# Substitutions in an antibody Fv modelled against a bacterial dehydratase

The target was a putative bacterial pterin-4-alpha-carbinolamine dehydratase.

Target sequence: MVGRRGQEGAMAADEDTIEPPHGWELTGDRLHRELEFADFTEAFAFMTRVAAEAERMDHHPDWSNSYNTVTIDLVSHDAGGLTSRDQALAEAINSLVDAPDDV

Starting heavy and light variable domains, each numbered sequentially: VH: QVQLQESGPGLVKPSETLSVTCTVSGGEEETHRPKSGWIRQPPGKGLEWIGSIYSSGFTNYNPSLKSRVTISVDTSKNQFSLKLSSVTAADTAVYYCARRERTVTKSKPSTSEDLKGHWGQGTLVTVSS VL: DIQMTQSPSTLSASVGDSVTITCRASQSVLLEIAWYQQKPGKAPKLLIYKASNLQSGVPSRFSGSGSGTEFTLTISSLQPDDFATYYCQQGLLYPRTFGQGTKLEIK

Computed backbone of the complex, before any changes:
Amino acid sequence: MVGRRGQEGAMAADEDTIEPPHGWELTGDRLHRELEFADFTEAFAFMTRVAAEAERMDHHPDWSNSYNTVTIDLVSHDAGGLTSRDQALAEAINSLVDAPDDV
Amino acid sequence: QVQLQESGPGLVKPSETLSVTCTVSGGEEETHRPKSGWIRQPPGKGLEWIGSIYSSGFTNYNPSLKSRVTISVDTSKNQFSLKLSSVTAADTAVYYCARRERTVTKSKPSTSEDLKGHWGQGTLVTVSS
Amino acid sequence: DIQMTQSPSTLSASVGDSVTITCRASQSVLLEIAWYQQKPGKAPKLLIYKASNLQSGVPSRFSGSGSGTEFTLTISSLQPDDFATYYCQQGLLYPRTFGQGTKLEIK
């Protein structure tokens, strides 16, 4: 039966068309990014905004926070690699990094 | 510097679609990932956020309006637009477009310097038979 | 949705007075509050962002403070130009929400 979640590593859906969005690094079968903020409050505000977008998109990062640093990995666990969902979330995160949200 | 100008019909019939366009002009240095949005204000009342659109095309809409709102961008004309369907008298308001942009290119998220918020002058749209 | 509640709704004061306007959020918005000034027939003008940062070109008699759920805008030594309506806005989560406004009137 061929209902598998894709092959290991490089066989994510449309992987030949997926390039790392600006600011992201392809590390193994994941998109990786580390971000540094002025302090914890700014890091946590950023994470709060990302969480809201992730929930809206029903696609969530593997991530951690240490004081002013946020480390983010994106992968589609159900596909065993990268999909267009990972690229979409990476681009949403980029928008949050570049444009503060009072509008 | 950057200027925003709303345009559209001043009168819309109930149940029809309200459409307002924001034209962005001037001061256009390096516009790094601008975010644009719509806010409205019924006459004599407070401000209500309608929605925002990122340069990437991602949108966020006020849930109270979500099913009736579409925000879009026409980069060839430096415009972004609001459509609000199935309008009623409650949708009568001054409609403002707004935009955030950076005046310098920064990739570091720890600094929110030289971010400028620009609002258009507003345009009144009246919903009436 | 995060509800923003301003007090008072109307405030009367004289030139030279100092006044404080309060904004409360229904849940923590961290530091993600902006304050706007609006005069009749005009678009709102940004005064304060991230609770306490003064927007370029805004006089230093304006100041903001607070964190979490309670924020204040203080205007010291009121000038004639300061009589306007003031709004707070949270920018942490969508939908963006505004306070109902505080009208500052000349006594």

Every structure and effect described here is a computed prediction that has not been verified by measurement.

## 1. Heavy Tyr54Phe/Leu115Tyr

Heavy Tyr54Phe/Leu115Tyr was predicted to leave affinity essentially unchanged, so the starting design remained the parent. In CDR-H2, Tyr54 had rested against target Ser95 and hydrogen-bonded to target Asp101. Phenylalanine, lacking the hydroxyl, lost that bond but lay against both Ser95 and Leu96. In CDR-H3, Tyr115 covered target Pro100 as the leucine had. Either both substitutions mattered little or their effects cancelled.

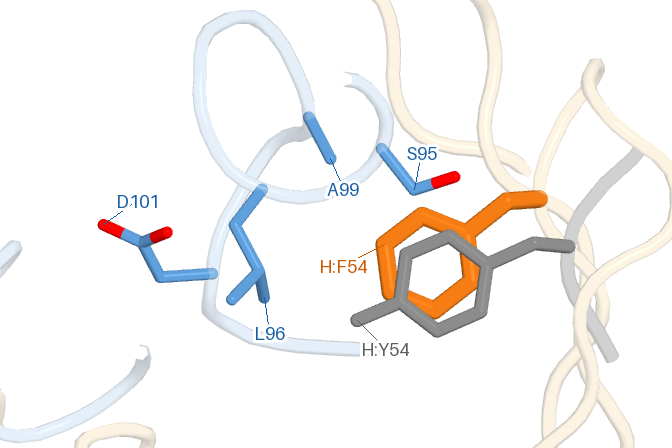
Heavy Tyr54Phe with target Ser95, Leu96 and Asp101, showing the old side chain in gray, the new one in orange and target residues in blue. In every panel, a dashed line is a polar contact in that particular model; a bond that most other predictions lack is treated as absent in the text.

## 2. Heavy Lys35Arg

Heavy Lys35Arg was computed to be favorable, and this variant became the parent. The CDR-H1 lysine had engaged the target's acidic C-terminal tail, forming a salt bridge with Asp101 and contacting Val103, including a hydrogen bond to its backbone. Arginine instead lay against Ala99 and Asp102 and paired its charge with the latter.

The binding pose shifted, bringing target Val103 against heavy Ile39, heavy Trp119 and light Gln89. Heavy Arg100 lost its salt bridge to Asp102, and light Arg96 its bond to the Asp101 backbone. The gain may have come from this reseating of the tail more than from any single bond.

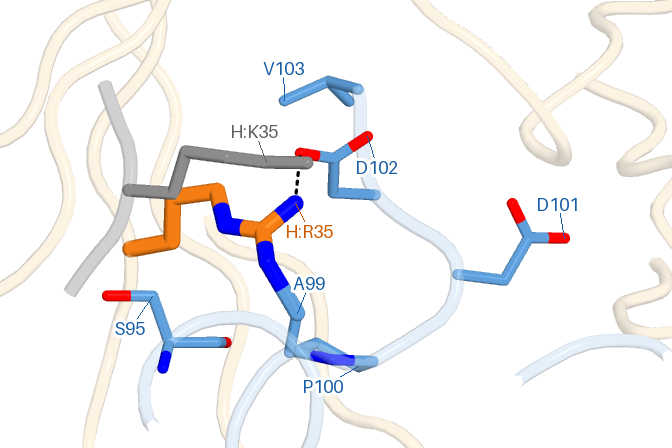
Heavy Lys35Arg with target Ala99, Asp101, Asp102 and Val103.

## 3. Light Leu93Ile

The predicted effect of light Leu93Ile was negative, and the parent was kept. This CDR-L3 leucine had only grazed Thr48, Arg49 and Ala52 on a target helix, and isoleucine retained just the faint contact with Thr48. The pose moved: target Asp102 gained partners, but Val103 lost heavy Ile39, Trp49 and Ala98. Isoleucine branches closer to the backbone than leucine, which may have disturbed the fit of the loop.

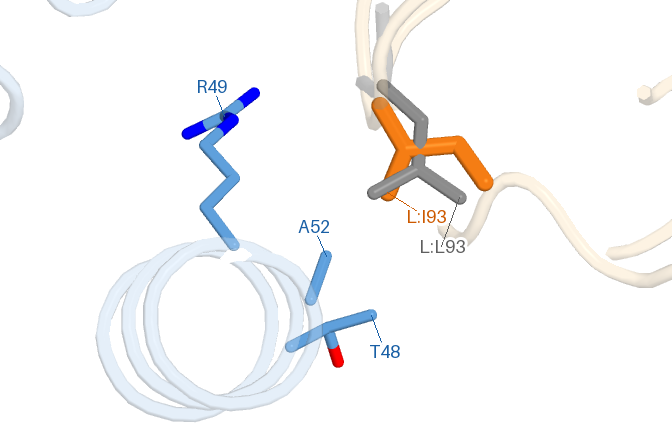
Light Leu93Ile with target Thr48, Arg49 and Ala52.

## 4. Heavy Ser56Tyr

Heavy Ser56Tyr was computed to be neutral and was not retained. The CDR-H2 serine had been in marginal contact with target Ser95, and the much larger tyrosine found no stable partner. As the pose adjusted, heavy Arg100 gained a salt bridge to target Asp101 while light Gln89 left Val103. The position appeared to lie at the rim of the interface, where extra bulk added little.

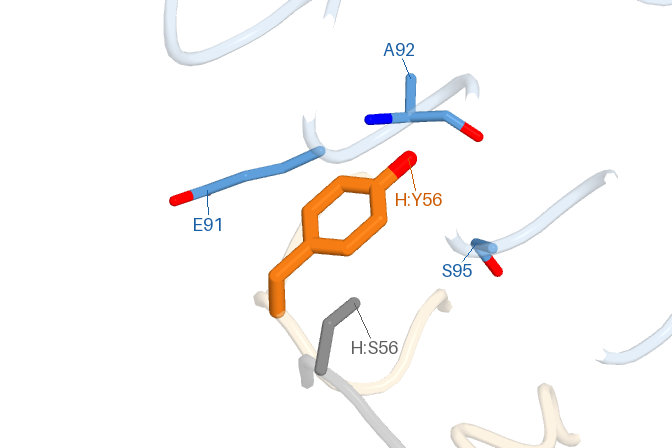
Heavy Ser56Tyr with target Glu91, Ala92 and Ser95.

## 5. Light Leu92Gly

Light Leu92Gly was expected to reduce affinity sharply, so the parent stood. In CDR-L3, Leu92 had nestled against target Ala45, Thr48 and Arg49, across a turn of helix, with a backbone hydrogen bond to Arg49. The glycine variant could not be placed reliably on the target. Glycine removes the whole hydrophobic side chain and makes a loop more flexible, and either change could have undermined this contact.

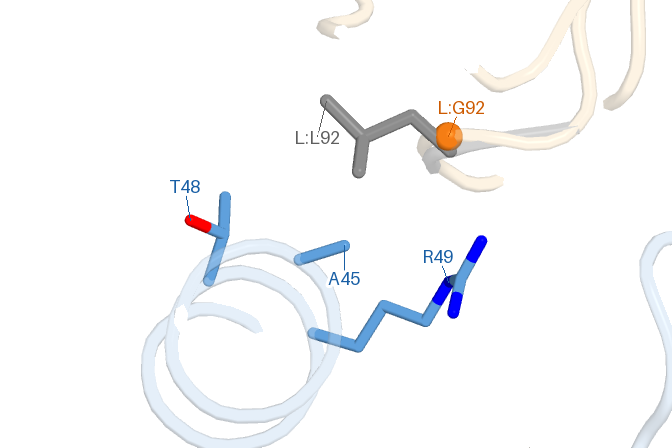
Light Leu92Gly laid onto the parent's pose, with target Ala45, Thr48 and Arg49.

## 6. Light Leu93Arg

Light Leu93Arg was computed to be strongly unfavorable and was discarded. The leucine's light contacts with target Thr48, Arg49 and Ala52 gave way to a complex with no dependable geometry. A positive charge near Arg49 may have been repelled. Charge could not explain the earlier loss with isoleucine, however, so side-chain shape probably mattered here too.

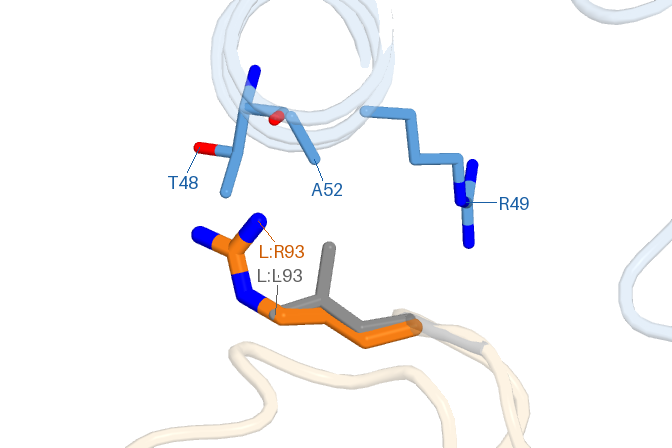
Light Leu93Arg laid onto the parent's pose, with target Thr48, Arg49 and Ala52.

## 7. Light Leu30Trp

For light Leu30Trp, the predicted effect was strongly negative, and the parent was kept. This CDR-L1 leucine had sat against target Phe44 and Ala45, a nonpolar patch on the helix that light Leu92 also touched. With tryptophan, no convincing binding arrangement emerged. The indole is hydrophobic but broad and rigid, and it plausibly did not fit the space that leucine filled.

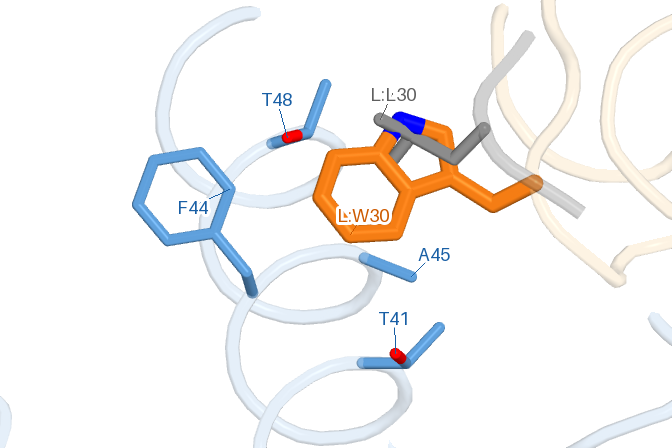
Light Leu30Trp with target Thr41, Phe44, Ala45 and Thr48.

## 8. Light Leu92Gln

A large reduction in affinity was expected from light Leu92Gln, which was not carried forward. Leucine had covered target Ala45, Thr48 and Arg49, whereas the glutamine variant had no trustworthy pose. Glutamine has similar reach, but its amide is costly to bury without hydrogen-bond partners. Together with the glycine result, this suggested a need for nonpolar surface.

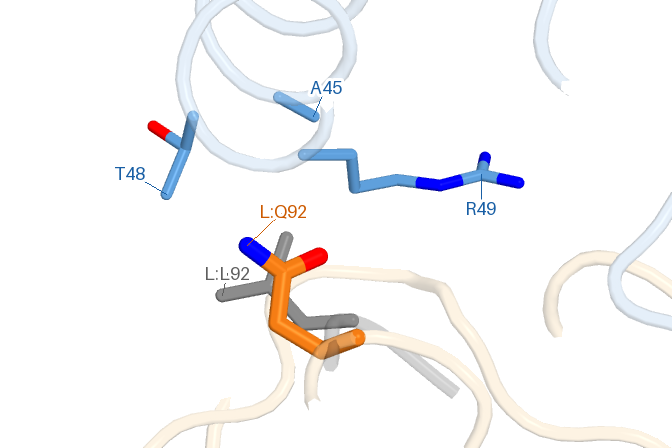
Light Leu92Gln with target Ala45, Thr48 and Arg49.

## 9. Heavy Ser56Asn/Ser107Gly

Heavy Ser56Asn/Ser107Gly had no appreciable predicted effect, and the parent stayed. Asn56 brushed target Glu91 and Asn94 as well as the Ser95 that serine had grazed. Position 107, in CDR-H3, had no lasting target contact before or after. Elsewhere, heavy Arg100 regained its salt bridge to Asp102 and heavy Trp49 lost its bond to the Val103 backbone. Both substituted positions seemed peripheral.

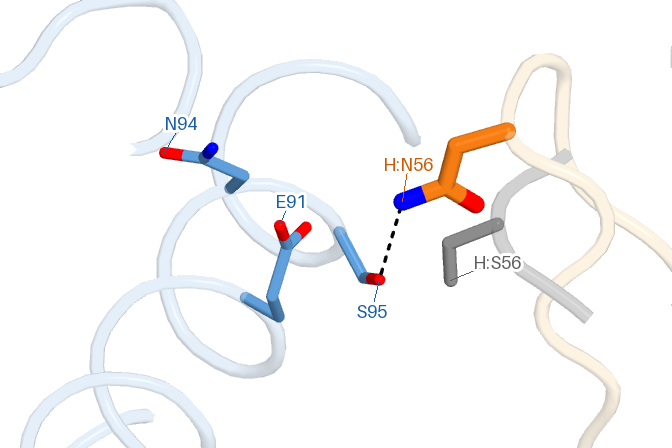
Heavy Ser56Asn with target Glu91, Asn94 and Ser95.

## 10. Heavy Asn60Leu

Heavy Asn60Leu was computed to be unfavorable and was dropped. In CDR-H2, both asparagine and leucine made only glancing contact with target Glu53. The pose shifted, with heavy Arg35 bonding to the Ala99 backbone, heavy Pro109 meeting Val97, and light Gln89 leaving Val103. Leucine is a poor neighbor for a carboxylate, but these contacts did not clearly explain the loss.

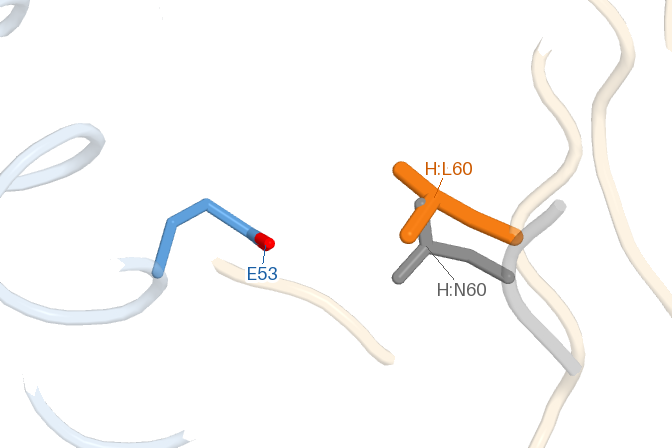
Heavy Asn60Leu with target Glu53.

## 11. Heavy Arg35Val

Heavy Arg35Val was expected to leave affinity about the same, so the parent kept its arginine. Valine gave up the salt bridge to target Asp102, stayed against Ala99, and added contacts with Pro100 and Val103. Asp102 paired instead with heavy Arg100 and light Tyr36, and heavy Arg102 bonded to the Val97 backbone. Val103 lost heavy Ile39, heavy Trp119 and light Gln89.

A positive charge at heavy 35 therefore seemed dispensable when other residues could satisfy the aspartate. Arginine and valine both contacted Ala99, which the original lysine had not, suggesting that the tail had more than one workable seating.

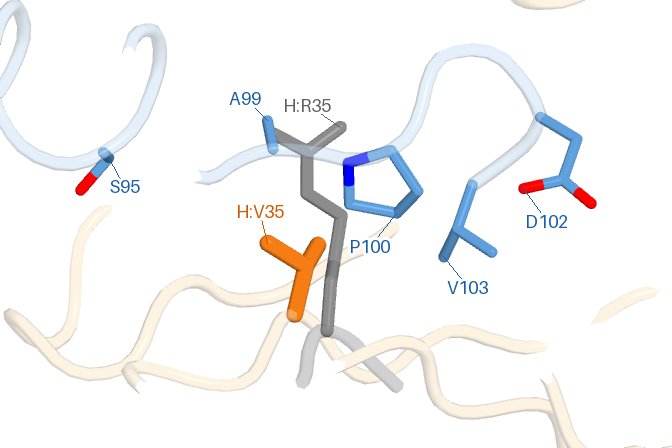
Heavy Arg35Val with target Ala99, Pro100, Asp102 and Val103.

## 12. Light Leu30Lys

Light Leu30Lys was computed to be highly unfavorable, and the parent was retained. Leucine's contact with target Phe44 and Ala45 was replaced by no well-defined interface. Those nonpolar side chains offer nothing to compensate a buried charge. Since tryptophan had also fared badly, the site seemed to select for both hydrophobicity and moderate size.

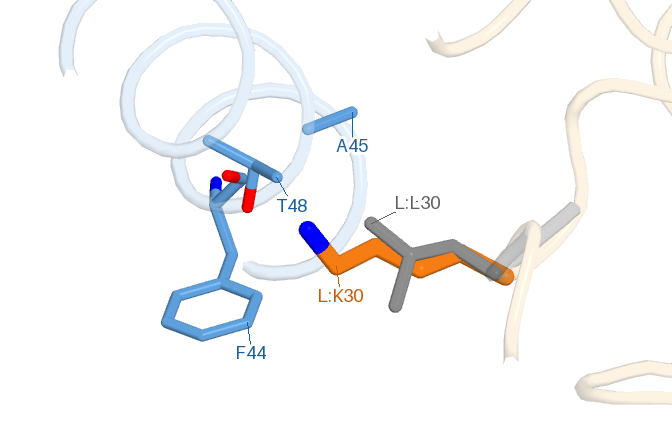
Light Leu30Lys laid onto the parent's pose, with target Phe44, Ala45 and Thr48.

## 13. Light Leu92Val

The predicted effect of light Leu92Val was severely negative, leaving the parent in place. As with glycine and glutamine, the placement on the target became uncertain. Valine is nonpolar, but it is shorter than leucine and branches next to the backbone, so it probably could not span target Ala45, Thr48 and Arg49. Leucine's reach and shape appeared to count alongside its hydrophobicity.

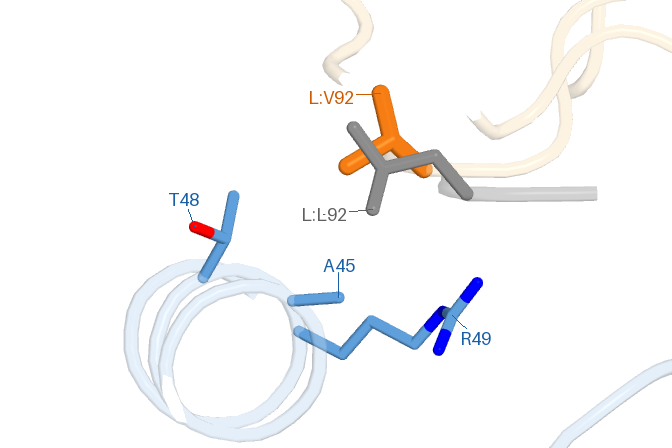
Light Leu92Val with target Ala45, Thr48 and Arg49.

## 14. Light Gly91Ser

Light Gly91Ser was expected to enhance affinity and joined heavy Arg35 in the new parent. The CDR-L3 glycine had hydrogen-bonded to target Arg49 through its backbone. Serine kept that bond and added one to Asp101, linking the target's helix and tail through a single residue. A small hydroxyl suits a nearby carboxylate, and the new bond probably outweighed the contacts lost between heavy Arg100 and Pro100, and between Val103 and both heavy Trp119 and light Gln89.

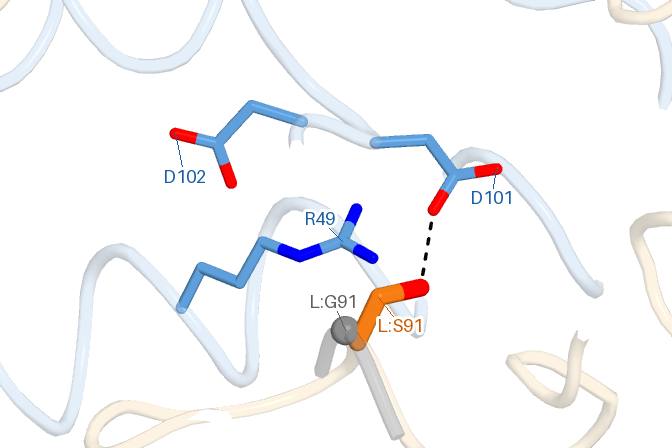
Light Gly91Ser with target Arg49, Asp101 and Asp102.

## 15. Heavy Tyr54Phe

Heavy Tyr54Phe, now tested alone, was computed to make no real difference and was not kept. In this parent, the tyrosine lay against target Ser95 and Ala99 without its original bond to Asp101. Phenylalanine reproduced that packing, which suggested that the ring was the useful part of the residue in this pose.

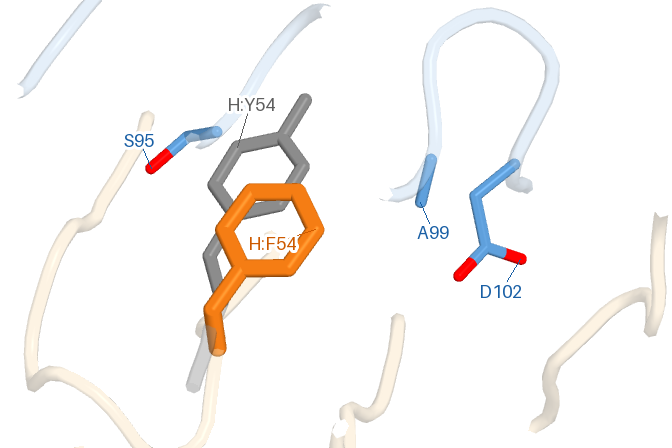
Heavy Tyr54Phe with target Ser95, Ala99 and Asp102.

## 16. Heavy Ser52Leu

Heavy Ser52Leu was expected to reduce affinity, and the parent stood. The CDR-H2 serine had lightly touched target Asp102 and Val103, while leucine grazed only Val103. In the altered pose, heavy Ile39 lost Val103 and heavy Arg100 lost its bond to the Asp101 backbone. A new bond from light Tyr36 to the Asp102 backbone, and the separation of light Glu32 from the like-charged Asp101, evidently did not compensate. The larger side chain may have crowded the tail.

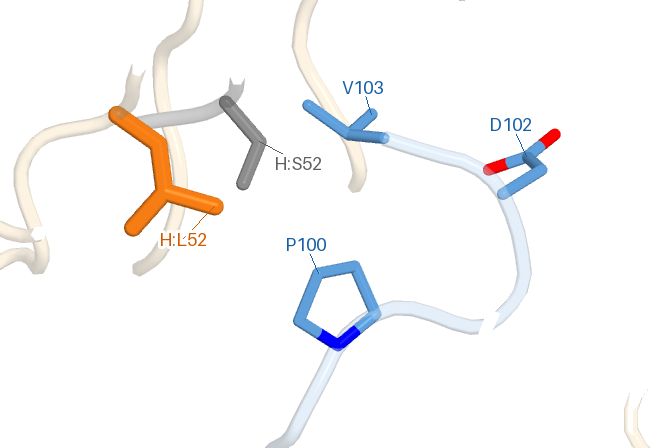
Heavy Ser52Leu with target Pro100, Asp102 and Val103.

## 17. Heavy Arg102His/light Glu32Ser

The predicted effect of heavy Arg102His/light Glu32Ser was positive, and both substitutions were carried forward. In CDR-L1, Glu32 had packed against target Ala45 and Arg49 and formed a salt bridge with Arg49, but it also sat near the negatively charged Asp101. Serine kept a hydrogen bond to Arg49 without that repulsion. In CDR-H3, Arg102 had skimmed target Val97 and Asp98, whereas histidine lay loosely along Asp98 to Asp101.

The pose shifted, and heavy Tyr54 gained contact with target Asn94 and Asp98, including a hydrogen bond to the latter. Relief of charge repulsion was a plausible contributor, but neither substitution was tested alone, so the credit could not be divided.

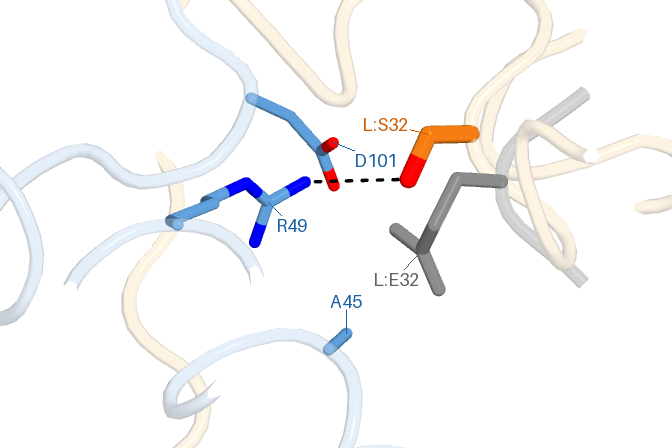
Light Glu32Ser with target Ala45, Arg49 and Asp101.

## The final design

The best design carried heavy Lys35Arg/Arg102His and light Glu32Ser/Gly91Ser. It was computed to be far more favorable than the starting design, with moderate confidence in its modelled interface.

Final sequences: VH: QVQLQESGPGLVKPSETLSVTCTVSGGEEETHRPRSGWIRQPPGKGLEWIGSIYSSGFTNYNPSLKSRVTISVDTSKNQFSLKLSSVTAADTAVYYCARREHTVTKSKPSTSEDLKGHWGQGTLVTVSS VL: DIQMTQSPSTLSASVGDSVTITCRASQSVLLSIAWYQQKPGKAPKLLIYKASNLQSGVPSRFSGSGSGTEFTLTISSLQPDDFATYYCQQSLLYPRTFGQGTKLEIK

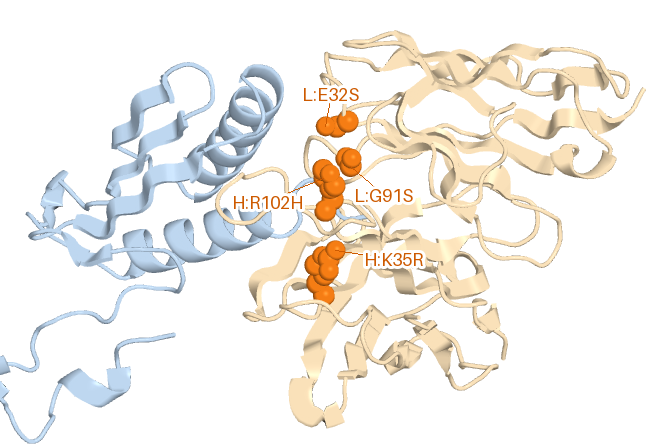
The whole final complex, with the target in pale blue, the binder in pale orange and the side chains that differ from the start as orange spheres.

## What the predictions favor

The predictions favored leucines at light 30 and 92, covering the target helix at Phe44, Ala45, Thr48 and Arg49, with another at light 93 beside them. Every replacement tried at these positions was unfavorable, even the conservative ones. Along the same helix, light Leu31 contacted Thr41 and light Lys50 paired with Glu42, although neither was varied.

Between target Arg49 and Asp101, the preferred design used small, neutral hydrogen-bonding residues: serine at light 91 and at light 32, the latter supported only together with heavy His102.

The target's tail was held by heavy Arg35, heavy Arg100 and light Arg96, with Val103 against heavy Ile39 and Ala98. Valine served about as well as arginine at heavy 35, and serine was preferred to leucine at heavy 52. On the helix before the tail, either aromatic ring tried at heavy 54 suited Ser95, though the final tyrosine also bonded to Asp98. Heavy 56 tolerated change without benefit.

The predictions argued against altering the size, branching or polarity of the leucines at light 30, 92 and 93, against leucine at heavy 52 or 60 and, more tentatively, against placing an acidic side chain beside target Asp101.